# Reading a minibinder interface on a bacterial acyltransferase

The target is a 1-acyl-sn-glycerol-3-phosphate acyltransferase from Streptomycetaceae, an enzyme of phospholipid synthesis.

Target sequence: MSEASSDRAPSGRTPSAEAPSVRGAEVGRRIGVGLMYGLWKPRVLGAWKVPTTGPVILAVNHSHNIDGPMVMGVAPRPTHFLIKKEAFIGPLDPFLLGIGQVKVDRSTADRTAITQALAVLEHGGVLGIFPEGTRGEGDFASLRAGLSYFAVRSGAPIVPVAVLGSTERRGRLIKGLPPLRSRVDVVFGDPFEAGDGSGRRTRKALDEATERIQKQLGAHLDHARRLTGRGCSHPPGDDPRTPGSQERRPG

Starting minibinder, 88 residues: SKLEELKISLIEKLDHPNITLDHMIDVLFIIEMQVEMDPNAKDWGRDMLKEVKKYLKKYIKKHKLNEDDLKKVEDIKEQVKEIEELAQ

Here is the predicted structure of the unmutated complex.
Amino acid sequence: MSEASSDRAPSGRTPSAEAPSVRGAEVGRRIGVGLMYGLWKPRVLGAWKVPTTGPVILAVNHSHNIDGPMVMGVAPRPTHFLIKKEAFIGPLDPFLLGIGQVKVDRSTADRTAITQALAVLEHGGVLGIFPEGTRGEGDFASLRAGLSYFAVRSGAPIVPVAVLGSTERRGRLIKGLPPLRSRVDVVFGDPFEAGDGSGRRTRKALDEATERIQKQLGAHLDHARRLTGRGCSHPPGDDPRTPGSQERRPG
Amino acid sequence: SKLEELKISLIEKLDHPNITLDHMIDVLFIIEMQVEMDPNAKDWGRDMLKEVKKYLKKYIKKHKLNEDDLKKVEDIKEQVKEIEELAQ
Repeated sequence: MSEASSDRAPSGRTPSAEAPSVRGAEVGRRIGVGLMYGLWKPRVLGAWKVPTTGPVILAVNHSHNIDGPMVMGVAPRPTHFLIKKEAFIGPLDPFLLGIGQVKVDRSTADRTAITQALAVLEHGGVLGIFPEGTRGEGDFASLRAGLSYFAVRSGAPIVPVAVLGSTERRGRLIKGLPPLRSRVDVVFGDPFEAGDGSGRRTRKALDEATERIQKQLGAHLDHARRLTGRGCSHPPGDDPRTPGSQERRPG
Repeated sequence: SKLEELKISLIEKLDHPNITLDHMIDVLFIIEMQVEMDPNAKDWGRDMLKEVKKYLKKYIKKHKLNEDDLKKVEDIKEQVKEIEELAQ
């Protein structure tokens, strides 16, 4: 009797309308735990706020290239992230697909990625999104529209997630990673509803949901910075601010 | 081209015998994203909207529509109009 694992996703399998592997995401979570606690010093606040069952969308600020694996390692449930196709390089391609992550081609409207994201939520899973992605405006607009659509389409609550860590570049082993053994704060926020309860997916309804999402994510990031001592007054490495000598302008 | 591949993929979904109104709304969302992302996709977008209208008419003729279905049909029609404005 062979116990040989043939359960790993084949490397030649194309992403399709088929839902991403749930078992793969469970394995990915365990690998993420090892990475986060082995290589960094995570401090996790509010993980209990993530609903224990049902569909959930984690909306994560971006800070580093590996924010997805970091969140997978500290989230209380297996998570399927939408990850740009540029991250699927060499052996990372079969690995990320095997742990149930979703490849996204940002140069087109990626039907396969959208279908897979909806399938995750239809099966009561956790979808991870980086709505602020890279610093470009175009990609962010599409991802924010996608986030609004997924939330309203599925009825899933959004949990904002702030990942905060050091930006020091000393001893850079891999560009875009926080320094090894540095503290990384991961702050989960309160779940919220993107829609108004009507279920409408018209452009106006989605624009209103997008505005609500942007407001909630911004407020959570500010809160997380204050909570962790990474607020606006003394960001690490920030220049001392000169006093605002021109606050006296009566209307 | 990538637009032709996307068109074929979306038509295959629309032509599926088990197509639902939610699937049509999902297709419209994908069309909208493509038109917003690529200014050169406006003609493509208008052509795709003609296809969605055709399949919607077929769906309405083939099925008995309850109140929820009628709301979805109205949302599809509104979304088509919104995308037509984007594709001008």

The target's site combines helices and loops, with Ile114, Ala145 and Tyr149 offering a hydrophobic surface among many arginines. The binder lays helix 2 across it, while helix 1 approaches target Arg111 and helix 4 meets the loop from Arg200 to Arg203.

Every structure and binding outcome here comes from computation rather than measurement. Each candidate is compared with the parent sequence, meaning the best design so far.

## 1. I25F and F29T

Together, I25F and F29T are predicted to be harmless, without benefit, so the parent sequence stays. Binder position 25 keeps its packing against target Arg201 but leaves Tyr149, and the smaller Thr29 no longer reaches target Ile114. New contacts elsewhere, including a salt bridge from binder Glu32 to target Arg144, may compensate.

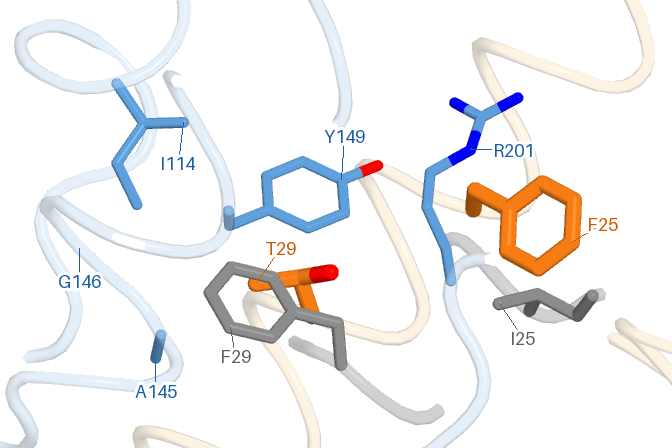
F29T and I25F near target Ile114, Ala145, Tyr149 and Arg201, with old side chains gray, new ones orange and target residues blue. The close-ups each come from a single predicted structure, whose polar contacts are dashed; only those that persist from model to model count as bonds in the text.

## 2. E36A and M37G

E36A with M37G is predicted to be harmful and is dropped. In the parent sequence, Glu36 pairs with target Arg203 and Met37 rests against target Ser107 and Thr108. The candidate cannot be placed reliably, but both mutations remove interacting side chains, and glycine may also loosen the helix.

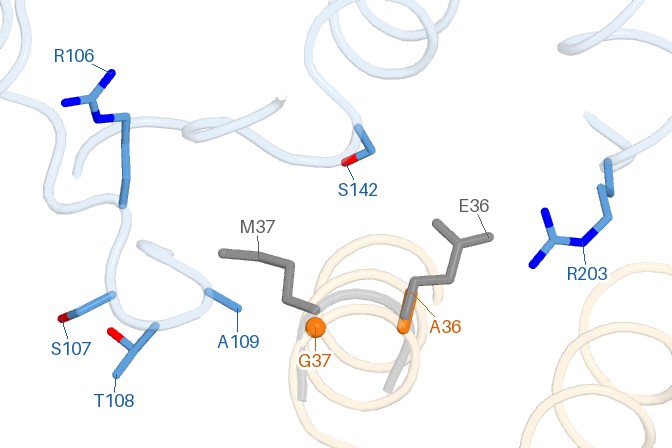
M37G and E36A beside target Ser107, Thr108 and Arg203.

## 3. D22S and F29S

This candidate carries D22S and F29S, a pair predicted to be very harmful, and is set aside. Its binding position is uncertain. Serine can probably replace neither binder Asp22's salt bridge to target Arg201 nor binder Phe29's cover over target Ile114, Ala145 and Tyr149, though the two costs cannot be separated.

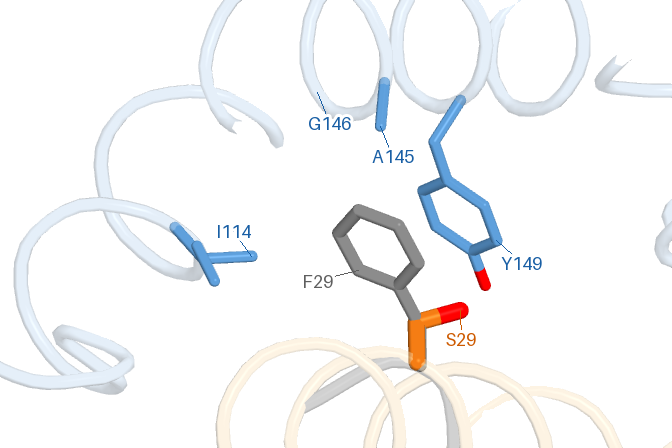
F29S, overlaid on the parent sequence's pose, with target Ile114, Ala145, Gly146 and Tyr149.

## 4. F29Q and M37Y

Combining F29Q with M37Y is predicted to be harmful, so neither is kept. No dependable arrangement emerges. Glutamine's polar amide may suit the target's hydrophobic patch poorly, or a rigid tyrosine may fit less easily than methionine against target Ser107 and Thr108.

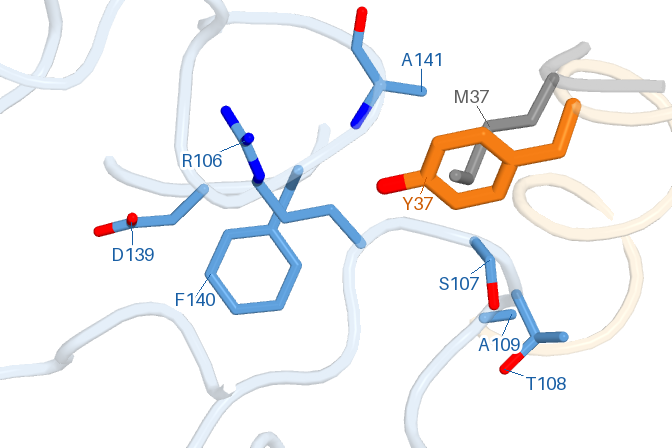
M37Y with target residues Arg106 to Ala109 and Asp139 to Ala141.

## 5. I25L and E82D

I25L and E82D are predicted to be very helpful together, and this candidate becomes the parent sequence. Binder Leu25 still lies against target Arg201, while a hydrogen bond from its backbone replaces the packing on target Tyr149. Leucine lacks isoleucine's branch at the beta carbon, next to the backbone, which may let the helix settle better.

Binder Asp82 stays against target Arg203 but loses the hydrogen bond to its backbone, which binder Gln79 now supplies. Either mutation could account for the gain.

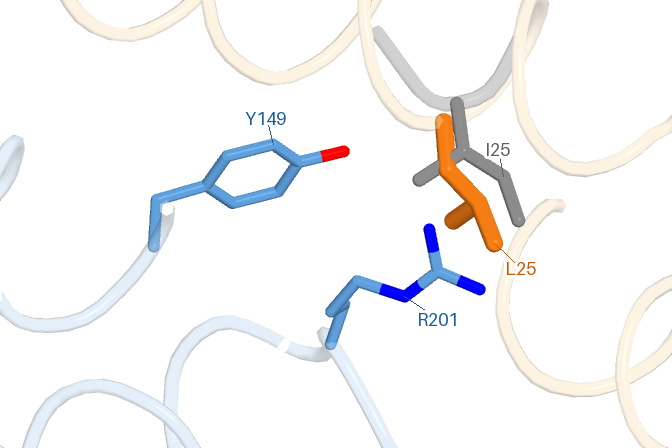
I25L beside target Tyr149 and Arg201.

## 6. H23F and Q34Y

The aromatic mutations H23F and Q34Y are jointly predicted to be very harmful and are discarded. Binder His23 only grazes target Arg153, and Phe23 finds no lasting partner. Binder Gln34 hydrogen-bonds to the backbone of target Ala109, whereas Tyr34 merely brushes Asp110. Binder Lys2 also loses its salt bridge to target Asp105, suggesting a disturbed fit along this loop.

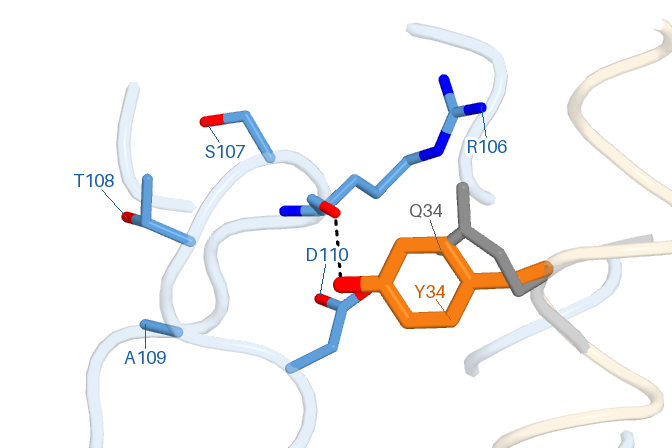
Q34Y beside target residues Arg106 to Asp110.

## 7. D26H and E32Q

D26H plus E32Q is predicted to be very harmful, leaving the parent sequence in place. Binder Asp26 hydrogen-bonds to target Tyr149 and pairs with Arg153, while binder Glu32 pairs with target Arg203. The candidate has no trustworthy placement, but removing two negative charges facing arginines is a plausible cause.

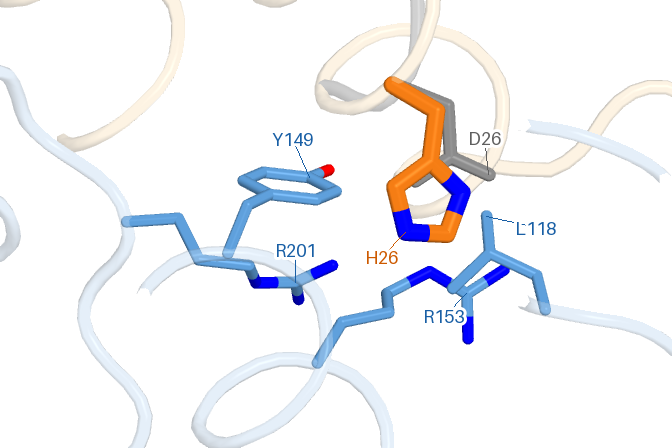
D26H, overlaid on the parent sequence's pose, with target Leu118, Tyr149, Arg153 and Arg201.

## 8. L25F and E36Q

The pairing of L25F and E36Q is predicted to be helpful, and both enter the parent sequence. Binder Phe25 preserves the backbone hydrogen bond to target Tyr149 and the packing against Arg201. Binder Gln36 gives up the salt bridge to target Arg203. An aromatic ring may lie favorably against arginine's flat charged group, but the contacts alone do not explain the gain.

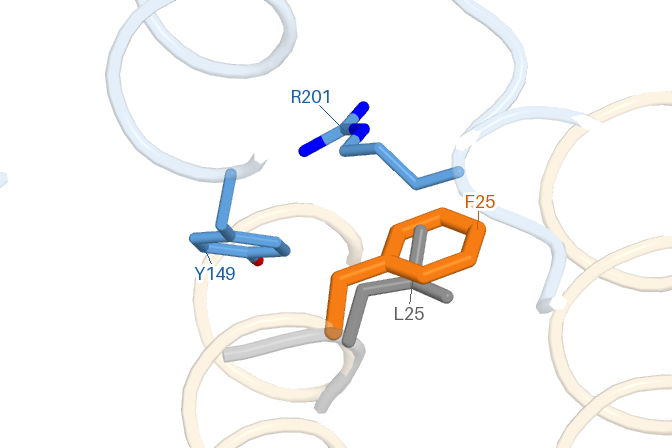
L25F next to target Tyr149 and Arg201.

## 9. L6V and F25V

Introducing two valines, L6V and F25V, is predicted to be very harmful, and neither carries forward. Binder position 6 has only glancing contacts before and after. Binder Val25 touches target Tyr149 and Arg201 but lacks the backbone hydrogen bond, as isoleucine does. This hints that beta branching is unfavorable here, although L6V may contribute. Binder Met33 also loses contact with target Ile114.

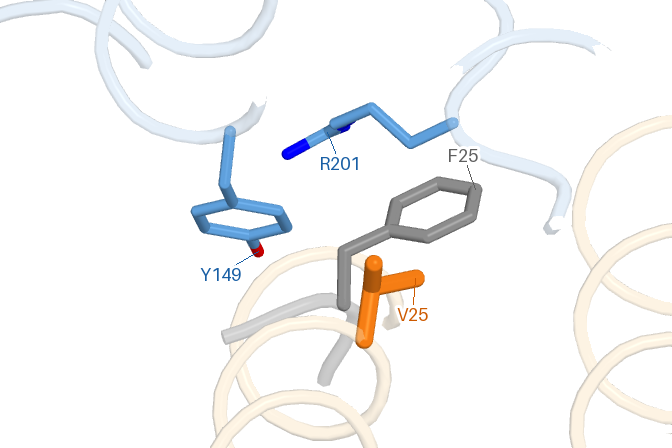
F25V with target Tyr149 and Arg201.

## 10. K13M and Q79S

K13M with Q79S is predicted to be helpful and gives the new parent sequence. Binder Lys13 holds a positive charge near target Arg111; methionine removes that likely repulsion and nestles against Pro15, Arg111 and Thr115. Binder His16 and Asn18 also engage the target's loop from Arg13 to Pro15. Binder Ser79 loses glutamine's hydrogen bond to the backbone of target Arg203, so the pair improves despite a lost contact, with neither mutation tested alone.

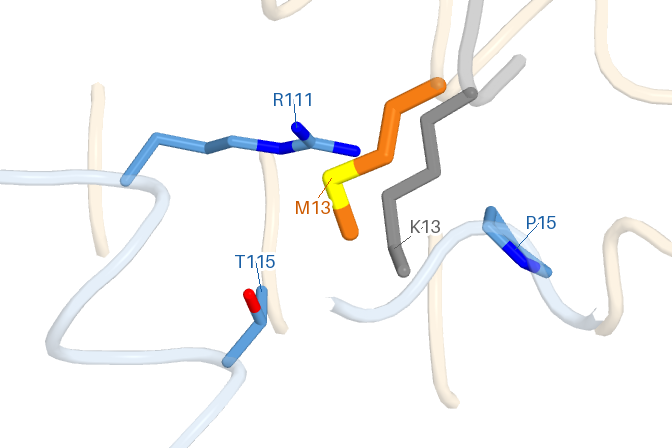
K13M among target Pro15, Arg111 and Thr115.

## 11. K2Y and F25E

K2Y and F25E are predicted to be harmless but no better, and are not retained. Binder Tyr2 escapes the like charge of target Lys85, loses the links to Asp105 and Ser107, and hydrogen-bonds to Thr108 and the Ala109 backbone. Binder Glu25 keeps its backbone hydrogen bond and meets target Arg201 through a salt bridge instead of packing. These trades appear to balance.

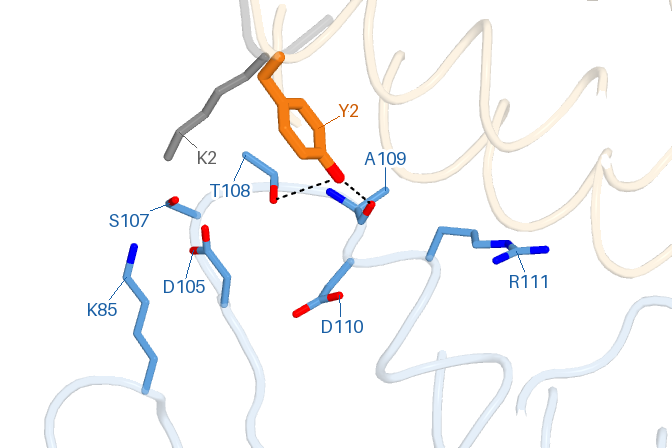
K2Y near target Lys85, Asp105, Ser107, Thr108 and Ala109.

## 12. M33Q and N66D

Making M33Q and N66D is predicted to be harmless, and the parent sequence is unchanged. Binder Gln33 loses methionine's packing against target Ile114 and only skims Ala109, Ser142 and Ala145. In a binder loop, Asp66 gains a salt bridge to target Arg8 where asparagine has no stable partner, without net benefit.

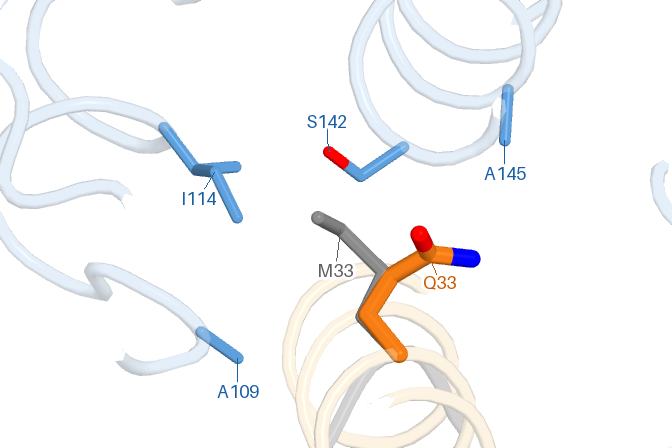
M33Q near target Ala109, Ile114, Ser142 and Ala145.

## 13. F25M and E32D

F25M alongside E32D is predicted to be harmless, with no gain to carry forward. Binder Met25 reproduces phenylalanine's contacts with target Tyr149 and Arg201, suggesting that a ring is not essential. Binder Asp32 turns a faint contact with target Arg203 into a salt bridge, while binder Phe29 slips away from target Ile114.

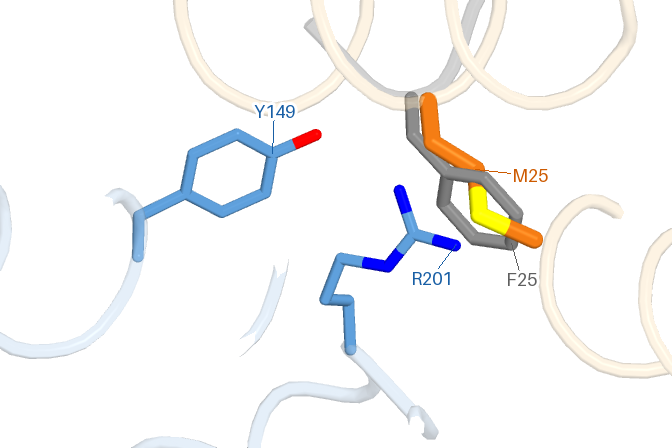
F25M beside target Tyr149 and Arg201.

## 14. D26V and M37F

Together, D26V and M37F are predicted to be very harmful and are rejected. How the candidate sits is unresolved. Valine cannot supply binder Asp26's side-chain hydrogen bond to target Tyr149 or its salt bridge to Arg153, and phenylalanine may fit poorly where binder Met37 meets target Ser107 and Thr108.

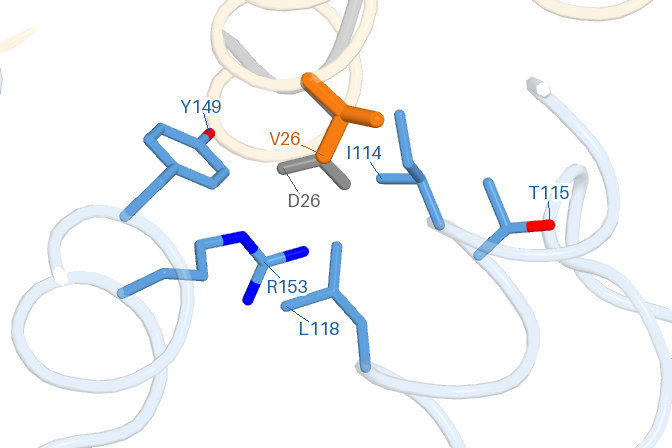
D26V, overlaid on the parent sequence's pose, near target Leu118, Tyr149 and Arg153.

## 15. M33Q and K71D

M33Q, now with K71D, is predicted to be harmless, and the parent sequence stands. Binder position 71 has no persistent target contact with either charge, and Gln33 again lets go of target Ile114. Two level outcomes with M33Q suggest that methionine's packing there is dispensable.

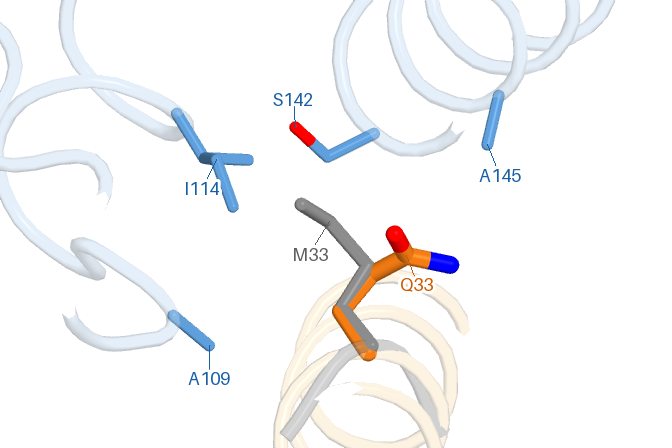
M33Q with target Ala109, Ile114, Ser142 and Ala145.

## The resulting design and what the predictions favor

The best design is candidate 10, which carries K13M, I25F, E36Q, Q79S and E82D and is predicted to bind far better than the start, with a confidently modelled interface.

Final sequence: SKLEELKISLIEMLDHPNITLDHMFDVLFIIEMQVQMDPNAKDWGRDMLKEVKKYLKKYIKKHKLNEDDLKKVEDIKESVKDIEELAQ

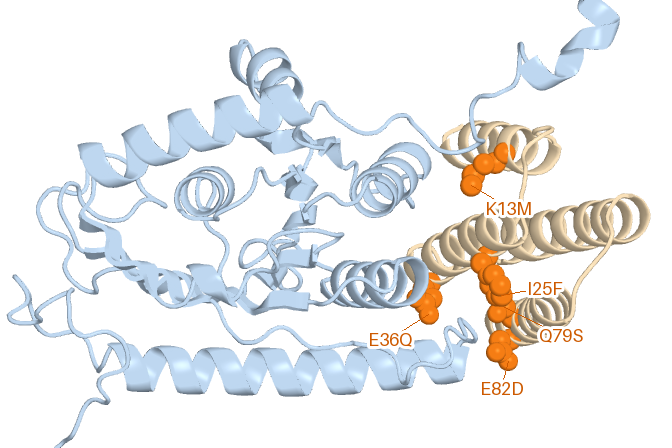
The whole final complex, with the target pale blue, the binder pale orange and side chains that differ from the start as orange spheres.

Because mutations come in pairs, preferences at single positions are inferences. The predictions favor a helix 2 that combines acids with hydrophobic packing: binder Asp22 and Asp26 face target Arg201 and Arg153, and binder Phe29 covers the patch around target Ile114 and Tyr149. Binder position 25 accepts leucine, phenylalanine, methionine or glutamate, all unbranched at the beta carbon. Along the target's Ser107 to Ala109 loop, the binder's hydrogen-bonding Gln34 and flexible Met37 appear worth keeping.

On the flanks, the favored binder puts nonpolar Met13 beside target Arg111, and acidic Asp75 and Glu78 beside target Arg200, though these two acids are never varied. Binder positions 33 and 36 tolerate glutamine.

In the binder, the predictions disfavor combinations that remove Asp22 or Asp26, put valine at 25 or tyrosine at 34, or replace Met37 with glycine or an aromatic residue. Serine and glutamine at 29 also appear only in harmful pairs, although threonine is tolerated alongside I25F.